User: A phenylalanine on a strand near the N-terminus stands out in this site on a TonB family protein from Pandoraea.

The target is: MKLDDDKLATVFCQTPKPIYPREWADAGERGVVKILLVVSASEGVVDAKVEKSSGFSRLDAVALASAKTVRCEVKGDASPVQRFAVSMPMTFDFQ

The starting nanobody is: QVQLQESGGGLVQPGGSLRLSCAASGTDFSKLNMGWYRQAPGKERELVASIFSNGYTIYAESVEGRFTISRDNVKNTLYLQMNSLKPEDTAMYYCRDITRKSWGQGTQVTVSS

Predicted structure:
């Protein structure tokens, strides 16, 4: 028996837009912060933490703060209480 | 049309490790959202981990911290590193192109003493 695609679980999260002041970019603070989110259909984002630091504490802090506001959808055939871990990279680059 | 070929399954003791590979062909792999699913006997197929083209990774909470999904866009290959394996990880593991909704044939992982 093969399940159709609308019965399989999929997790989608909005891409956050963290604050990135020009002063930080001018000071050479850039890189990628990886944030780990825990999500479920019934609770949304239930936990967030820095999984991998950029090497710059204030980039990490704004990345984490931005990630806590992210909305995620769990689509498909997952129990409402089933939890998923989402690793979310956020790139800080002066462009 | 994407063609997917899994490999790397086998018999392993509890606490052991395996690395699954999935070779993809027939499309621009770097733009695909890819995933690993598993199906144990008598159970429904479930998401284990996925990796999106934008770099997001998703894990079932039951495998988080033990399994790592990754991709090599030069080799068009999806990987699943499985550490600290438990008997409950025993299942057929399937590679999936989530974007185009296609499946590989599966590779068996058996965790048993």
């Amino acid at each position: 028996m093969k399940l159709d695609d609308d019965k399989l679980a999929t997790v989608f999260c909005q891409t956050p837009k963290p604050i990135y002041p020009r002063e930080w970019a001018d000071a050479g603070e850039r890189g990628v912060v990886k944030i780990l989110l825990v999500v479920s259909a019934s609770e949304g984002v239930v936990d967030a933490k820095v999984e991998k630091s950029s090497g710059f504490s204030r980039l990490d802090a704004v990345a984490l703060a931005s990630a806590k506001t992210v909305r995620c959808e769990v689509k498909g055939d997952a129990s409402p209480v089933q939890r998923f871990a989402v690793s979310m990279p956020m790139t800080f680059d002066f462009q | 049309q994407v063609q997917l070929q899994e490999s790397g399954g086998g018999l392993v003791q509890p606490g052991g490790s395996l690395r699954l590979s999935c070779a993809a062909s027939g499309t621009d792999f770097s733009k695909l959202n890819m995933g690993w699913y598993r199906q144990a006997p008598g159970k429904e197929r479930e998401l284990v981990a996925s990796i999106f083209s934008n770099g997001y990774t998703i894990y079932a909470e039951s495998v988080e911290g033990r399994f790592t999904i990754s991709r090599d866009n030069v080799k068009n290959t999806l990987y699943l590193q499985m550490n600290s394996l438990k008997p409950e990880d025993t299942a057929m593991y399937y590679c999936r192109d989530i974007t185009r909704k296609s499946w590989g044939q599966g590779t068996q992982v058996t965790v048993s003493s």

How are the candidates judged?

Reply: Each is compared with the incumbent, the best design so far. Every structure and effect comes from a computed prediction of the interface, not a measurement. Numbering is sequential along each chain, with no antibody scheme, making that target phenylalanine Phe12. Swaps are always in the binder.

User: The first candidate changes tyrosine 56 to aspartate and arginine 96 to glutamate. In CDR2, Tyr56 touches target Cys13, Met88 and Pro89 and hydrogen-bonds to Gln14's backbone; in CDR3, Arg96 forms a salt bridge with target Asp5. How does it fare?

Reply: Far worse in the prediction, with no reliable placement. Glutamate may repel target Asp5, though the swaps' effects cannot be separated.

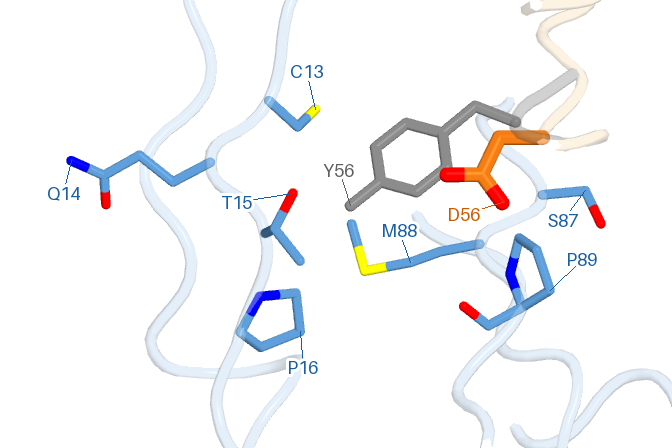
Tyrosine 56 to aspartate on the incumbent's pose, old side chain gray and new orange, with target residues including Cys13, Gln14 and Met88 blue. Dashes in these pictures mark polar contacts in a single prediction; the discussion ignores those that don't recur across predictions.

User: Suppose isoleucine 58 to tyrosine accompanies arginine 96 to asparagine. CDR2's Ile58 rests against target Val11, Phe84 and Val86. Is this a poorer binder?

Reply: Yes, a far poorer one is predicted, and its position is uncertain. Tyrosine might crowd that hydrophobic patch, and asparagine lacks the charge for a salt bridge.

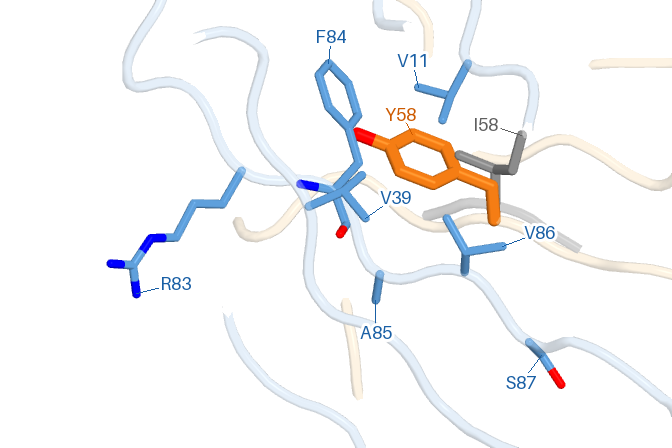
Isoleucine 58 to tyrosine, overlaid near target Val11, Phe84 and Val86.

User: CDR2's Thr57 makes a backbone-to-backbone hydrogen bond with target Ser87. Does threonine 57 to arginine, with isoleucine 58 to glutamate, gain or lose affinity?

Reply: It loses a great deal of predicted affinity, and no dependable pose emerges. Burying a charge in the hydrophobic patch is one plausible cost.

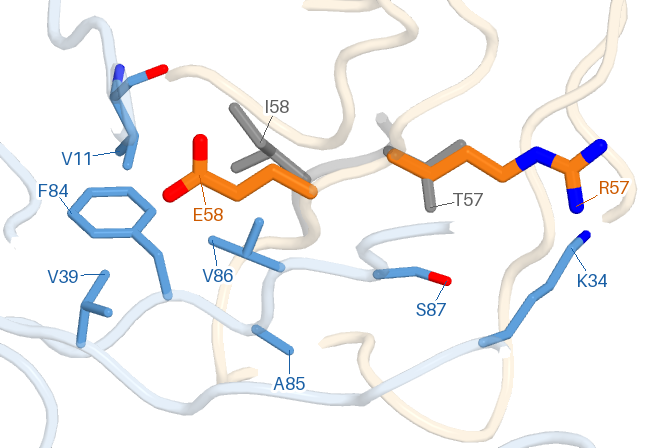
Threonine 57 to arginine and isoleucine 58 to glutamate, overlaid near target Val11, Val86 and Ser87.

User: Take arginine 96 to serine alone, opposite target Asp5. Does it bind more tightly?

Reply: No, it is predicted to bind far less tightly, without a settled pose. This isolates Arg96 and suggests that its salt bridge anchors the binder.

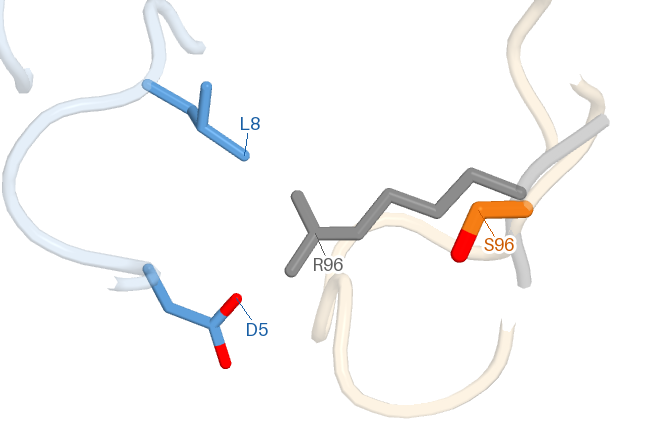
Arginine 96 to serine, overlaid near target Asp5 and Leu8.

User: CDR2's Tyr59 pairs its backbone with that of target Ala85. With isoleucine 58 to serine and tyrosine 59 to phenylalanine, is binding stronger or weaker?

Reply: Neither; it is computed to be about equal, and the starting design stays. The binder shifts, however: Ser58 hydrogen-bonds to target Glu29, and Phe59 grazes target Gly55, Phe56 and Ser57. The tie therefore says little about the original site.

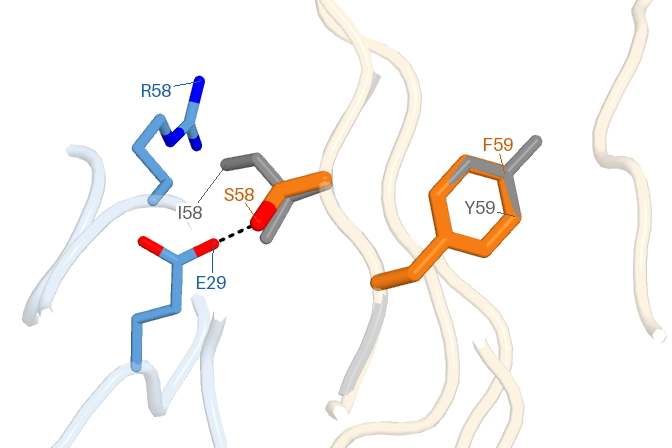
Isoleucine 58 to serine and tyrosine 59 to phenylalanine near target Glu29 and Arg58, with the old binder laid onto the new pose.

User: Does threonine 57 to glutamate, at the backbone link to target Ser87, make the association less stable?

Reply: No, the modelled association becomes far more stable, and this is the new incumbent. Glu57 keeps the backbone bond, while CDR3's Lys101 gains a salt bridge with target Asp6. The binder may seat better overall, but the local contact does not explain the gain.

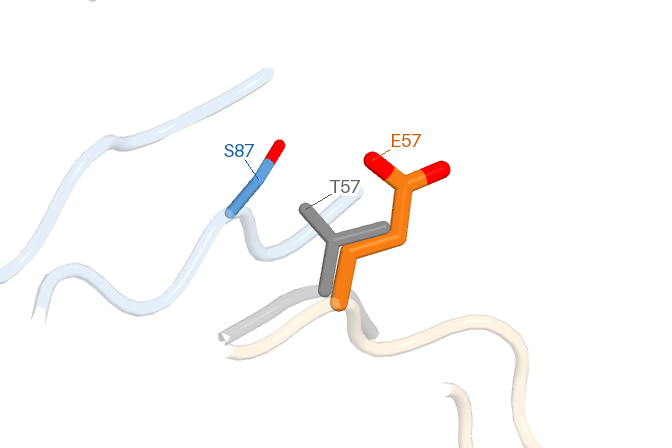
Threonine 57 to glutamate beside target Ser87.

User: CDR2's Phe52 lies against target Phe12. How does phenylalanine 52 to arginine fare, together with glutamate 57 to threonine?

Reply: About equally in the prediction, so the incumbent stays. Arg52 still meets target Phe12, perhaps through a cation–pi interaction, and Thr57 keeps the backbone bond, while Tyr56 loses target Cys13. Glu57 seems dispensable in this combination.

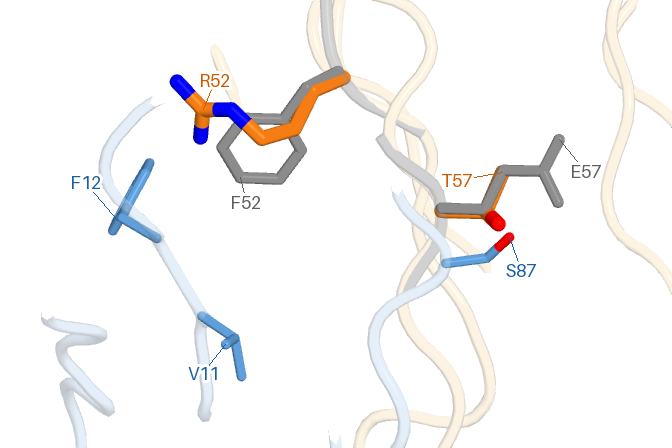
Phenylalanine 52 to arginine and glutamate 57 to threonine, with target Val11, Phe12 and Ser87.

User: Suppose tyrosine 56 to asparagine and isoleucine 58 to phenylalanine are present, where the old residues touch target Met88 and Val11, among others. Is the binder poorer?

Reply: Yes, it is expected to be poorer. Asn56 retains only target Met88. Phe58 touches target Val11, Phe12, Cys13 and Val86 but misses Phe84, and binder Asn54 gains a hydrogen bond to target Thr15. The new contacts apparently fail to repay the lost packing.

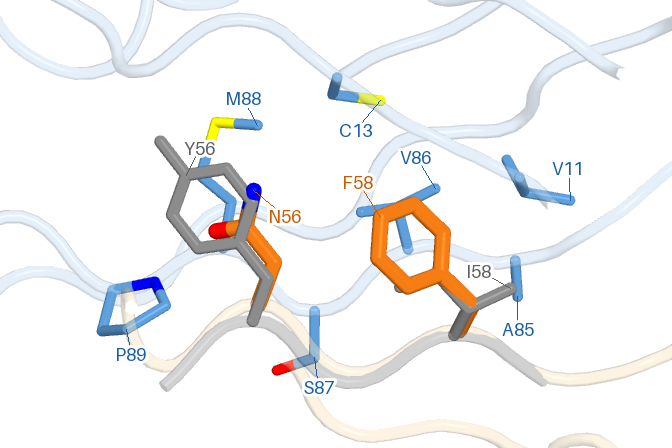
Tyrosine 56 to asparagine and isoleucine 58 to phenylalanine, with target Val11, Cys13 and Met88.

User: Does isoleucine 58 to glutamine, alone on the hydrophobic patch, gain or lose affinity?

Reply: Predicted affinity falls sharply. Gln58 reaches target Val11 and Val86 but no longer Phe84. Its amide probably gives up water without finding a hydrogen-bond partner.

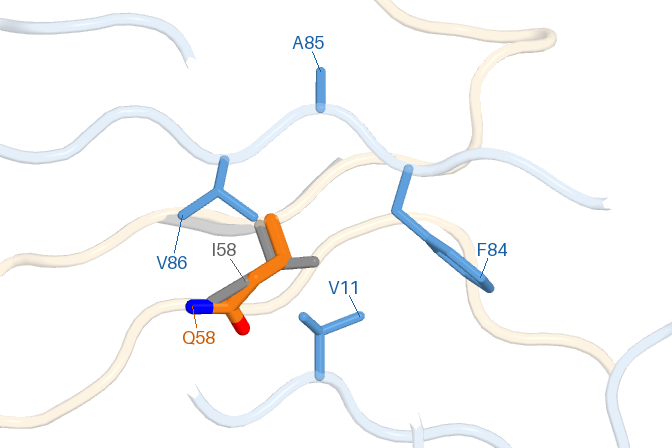
Isoleucine 58 to glutamine, with target Val11, Phe84 and Val86.

User: Tyr56 covers target Cys13, Met88 and Pro89. Does tyrosine 56 to aspartate, with isoleucine 58 to valine, give tighter binding?

Reply: Yes, tighter binding is predicted, and both swaps enter the incumbent. Asp56 touches only target Met88, while Val58 keeps all three of isoleucine's partners. The smaller side chain may let CDR2 settle more comfortably.

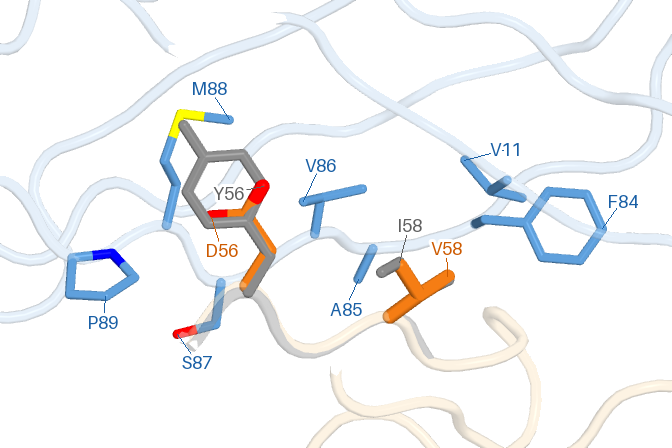
Tyrosine 56 to aspartate and isoleucine 58 to valine, with target Val11, Phe84 and Met88.

User: Val58 now meets target Val11, Phe84 and Val86. With valine 58 to isoleucine, is binding stronger or weaker?

Reply: Far weaker as modelled, with no trustworthy pose. One extra methylene matters alongside Asp56, although isoleucine fits alongside Tyr56, so the two positions appear coupled.

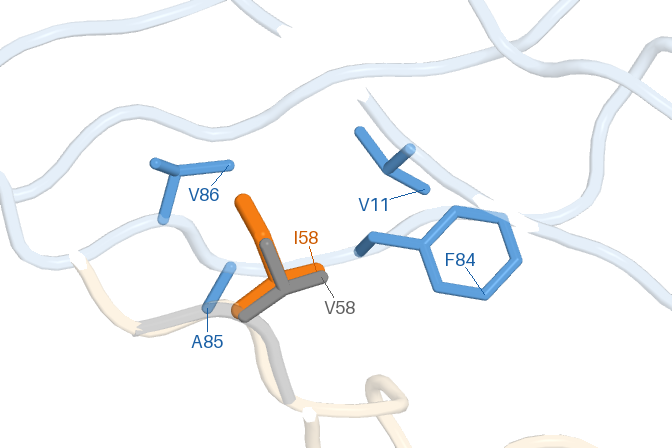
Valine 58 to isoleucine, overlaid near target Val11, Phe84 and Val86.

User: CDR2's Asn54 brushes target Thr15 and Pro89, and CDR3's Ile98 brushes target Thr10. Do asparagine 54 to glycine, aspartate 56 to glycine and isoleucine 98 to leucine make the association less stable?

Reply: Yes, predicted stability drops. Gly54 has no consistent contact, Gly56 only skims target Ser87 and Pro89, and Leu98 remains marginal. Lost packing on target Met88 and a floppier loop could both contribute.

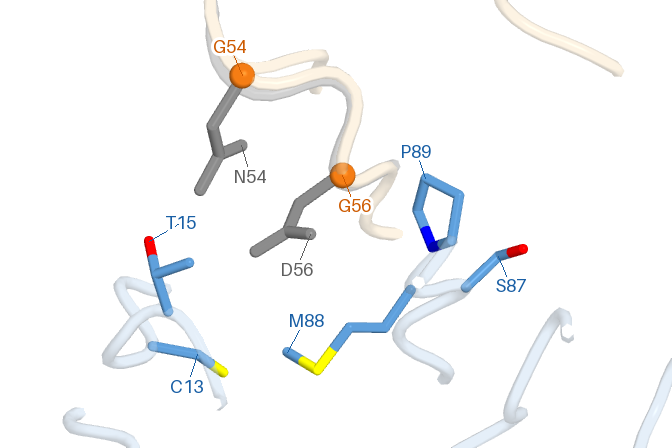
Asparagine 54 to glycine and aspartate 56 to glycine, with target Thr15, Met88 and Pro89.

User: How does phenylalanine 52 to tyrosine fare, at the contact with target Phe12?

Reply: Far worse, by the prediction, which cannot place the binder reliably. Since arginine is tolerated here in another candidate, polarity alone is an unlikely cause; the rigid ring may hold its hydroxyl somewhere awkward.

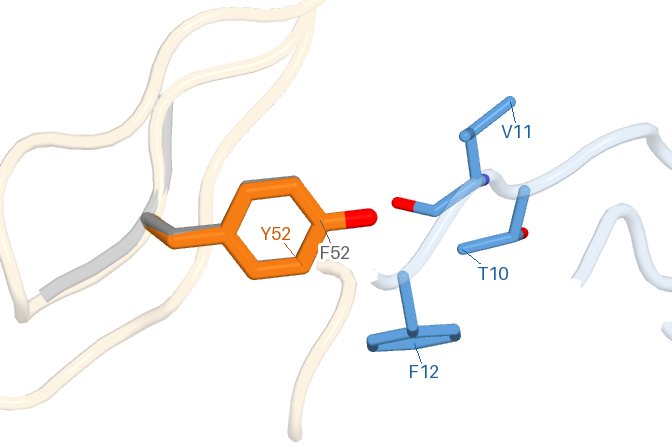
Phenylalanine 52 to tyrosine, overlaid near target Thr10, Val11 and Phe12.

User: Suppose asparagine 54 to leucine, glycine 55 to proline and isoleucine 98 to leucine come together. All three old residues make glancing contacts, Gly55 with target Ser87 and Pro89. Is the binder poorer?

Reply: Yes, far poorer as computed, with no clear pose. Proline may distort the CDR2 turn by forbidding angles that glycine allows, but no swap is isolated.

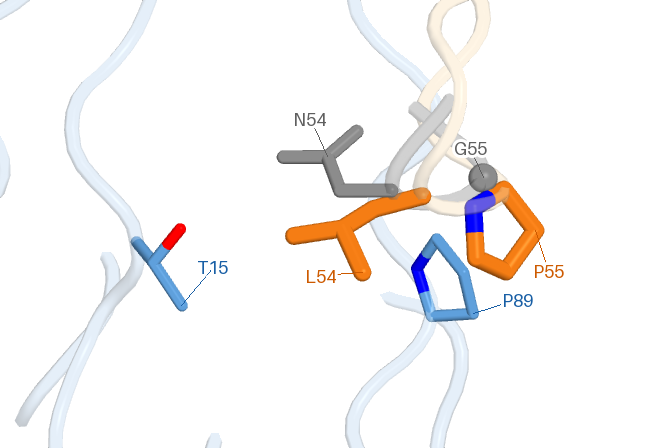
Asparagine 54 to leucine and glycine 55 to proline, overlaid near target Thr15 and Pro89.

User: Consider phenylalanine 52 to leucine, aspartate 56 to isoleucine and valine 58 to serine, facing target Phe12, Met88 and the hydrophobic patch respectively. Is affinity gained or lost?

Reply: Predicted affinity is gained, making this the incumbent. Leu52 keeps target Phe12, Ile56 touches target Cys13 and Met88, and Ser58 only target Val11. Framework Tyr37 and CDR3's Arg96 gain hydrogen bonds to target Thr10, and Ile98 now presses against it. Framework Leu47 loses target Ala9, and Glu61 its backbone bond to target Arg83. The swaps may jointly reseat the binder toward Thr10.

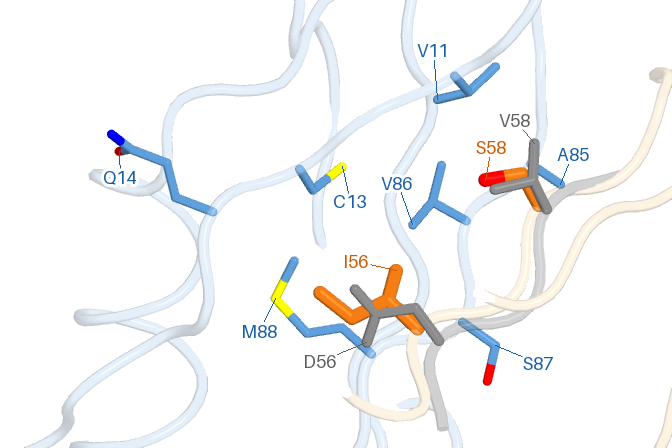
Aspartate 56 to isoleucine and valine 58 to serine, with target Val11, Cys13 and Met88.

User: Ser58 touches target Val11, and Arg96 holds target Asp5 and Thr10. Does serine 58 to arginine, with arginine 96 to tyrosine, bind more tightly?

Reply: No, far less tightly in the prediction, and the pose is unresolved. Tyrosine cannot keep the salt bridge, and arginine may be too bulky at 58.

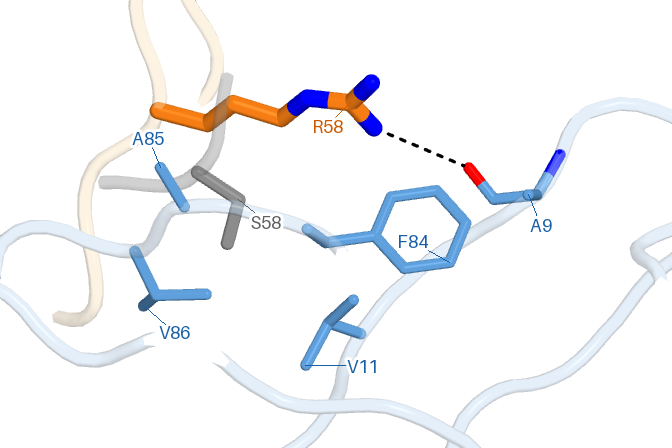
Serine 58 to arginine, with target Val11, Phe84 and Val86.

User: Glu57 pairs with target Ser87. With glutamate 57 to tyrosine and arginine 96 to asparagine, is binding stronger or weaker?

Reply: Far weaker binding is expected, with no convincing placement. Losing Arg96 could be enough, so the effect of Tyr57 remains unknown.

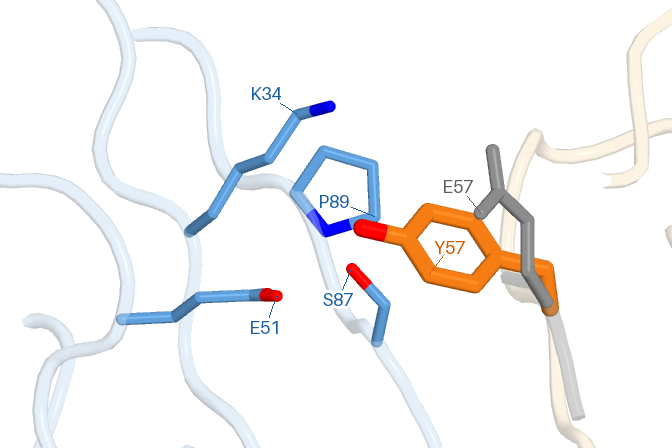
Glutamate 57 to tyrosine, overlaid near target Lys34, Glu51 and Ser87.

User: CDR1's Asn33 grazes target Phe12, Leu52 leans on it, and Tyr59 pairs with target Ala85. Do asparagine 33 to isoleucine, leucine 52 to arginine and tyrosine 59 to asparagine destabilize the association?

Reply: Yes, the modelled association is far less stable. Ile33 makes no lasting contact, while Arg52 and Asn59 keep their predecessors' partners. Binder Leu47, Ala60 and Glu61 gain contacts with target Thr10, Phe84 and Arg83 respectively, but Tyr37 loses target Leu8 and Thr10, and Ile56 loses target Cys13. Those indirect losses may account for the drop.

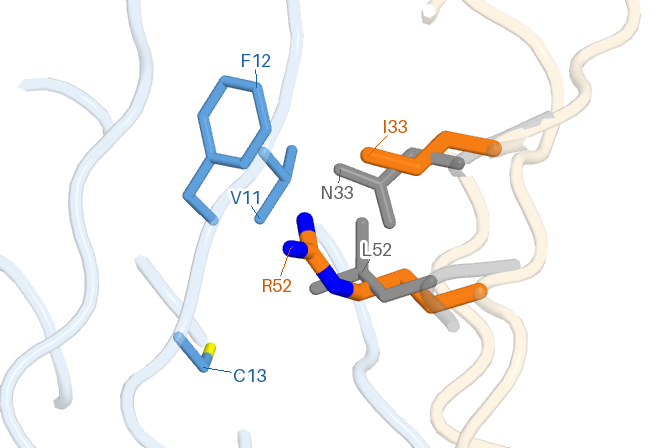
Leucine 52 to arginine and asparagine 33 to isoleucine, with target Val11, Phe12 and Cys13.

User: Which design is best overall?

Reply: The one that differs from the start by phenylalanine 52 to leucine, tyrosine 56 to isoleucine, threonine 57 to glutamate and isoleucine 58 to serine. It is predicted to bind far better, with a confidently modelled interface.

Its sequence is: QVQLQESGGGLVQPGGSLRLSCAASGTDFSKLNMGWYRQAPGKERELVASILSNGIESYAESVEGRFTISRDNVKNTLYLQMNSLKPEDTAMYYCRDITRKSWGQGTQVTVSS

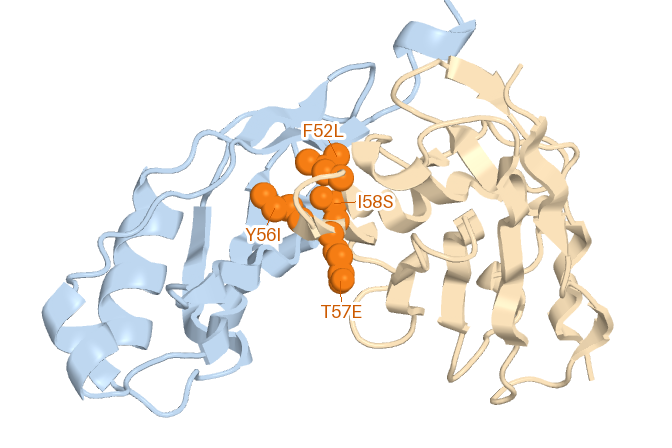
The whole final complex, target pale blue and binder pale orange, with side chains that differ from the start as orange spheres.

User: What does this target want from a binder?

Reply: The predictions favor a CDR2 that pairs like a strand, through the backbones of 57 and 59, with target Ser87 and Ala85. Glutamate at 57 helps in the starting design, for unclear reasons. They also favor positive charges facing the target's acidic helix, Arg96 at Asp5 and Lys101 at Asp6. Binder Tyr37, Arg96 and Ile98 gather around target Thr10, while framework Trp103 and Leu47 cover target Leu8 and Phe84.

Positions 52, 56 and 58 are best chosen together. The favored set puts leucine against target Phe12, isoleucine against target Cys13 and Met88, and a small serine against target Val11; valine at 58 suits aspartate at 56.

The predictions disfavor replacing Arg96, tyrosine at 52 and glutamine at 58. On the weaker evidence of combined swaps, they also disfavor aromatic or charged residues at 58, and added glycine or proline in the CDR2 turn.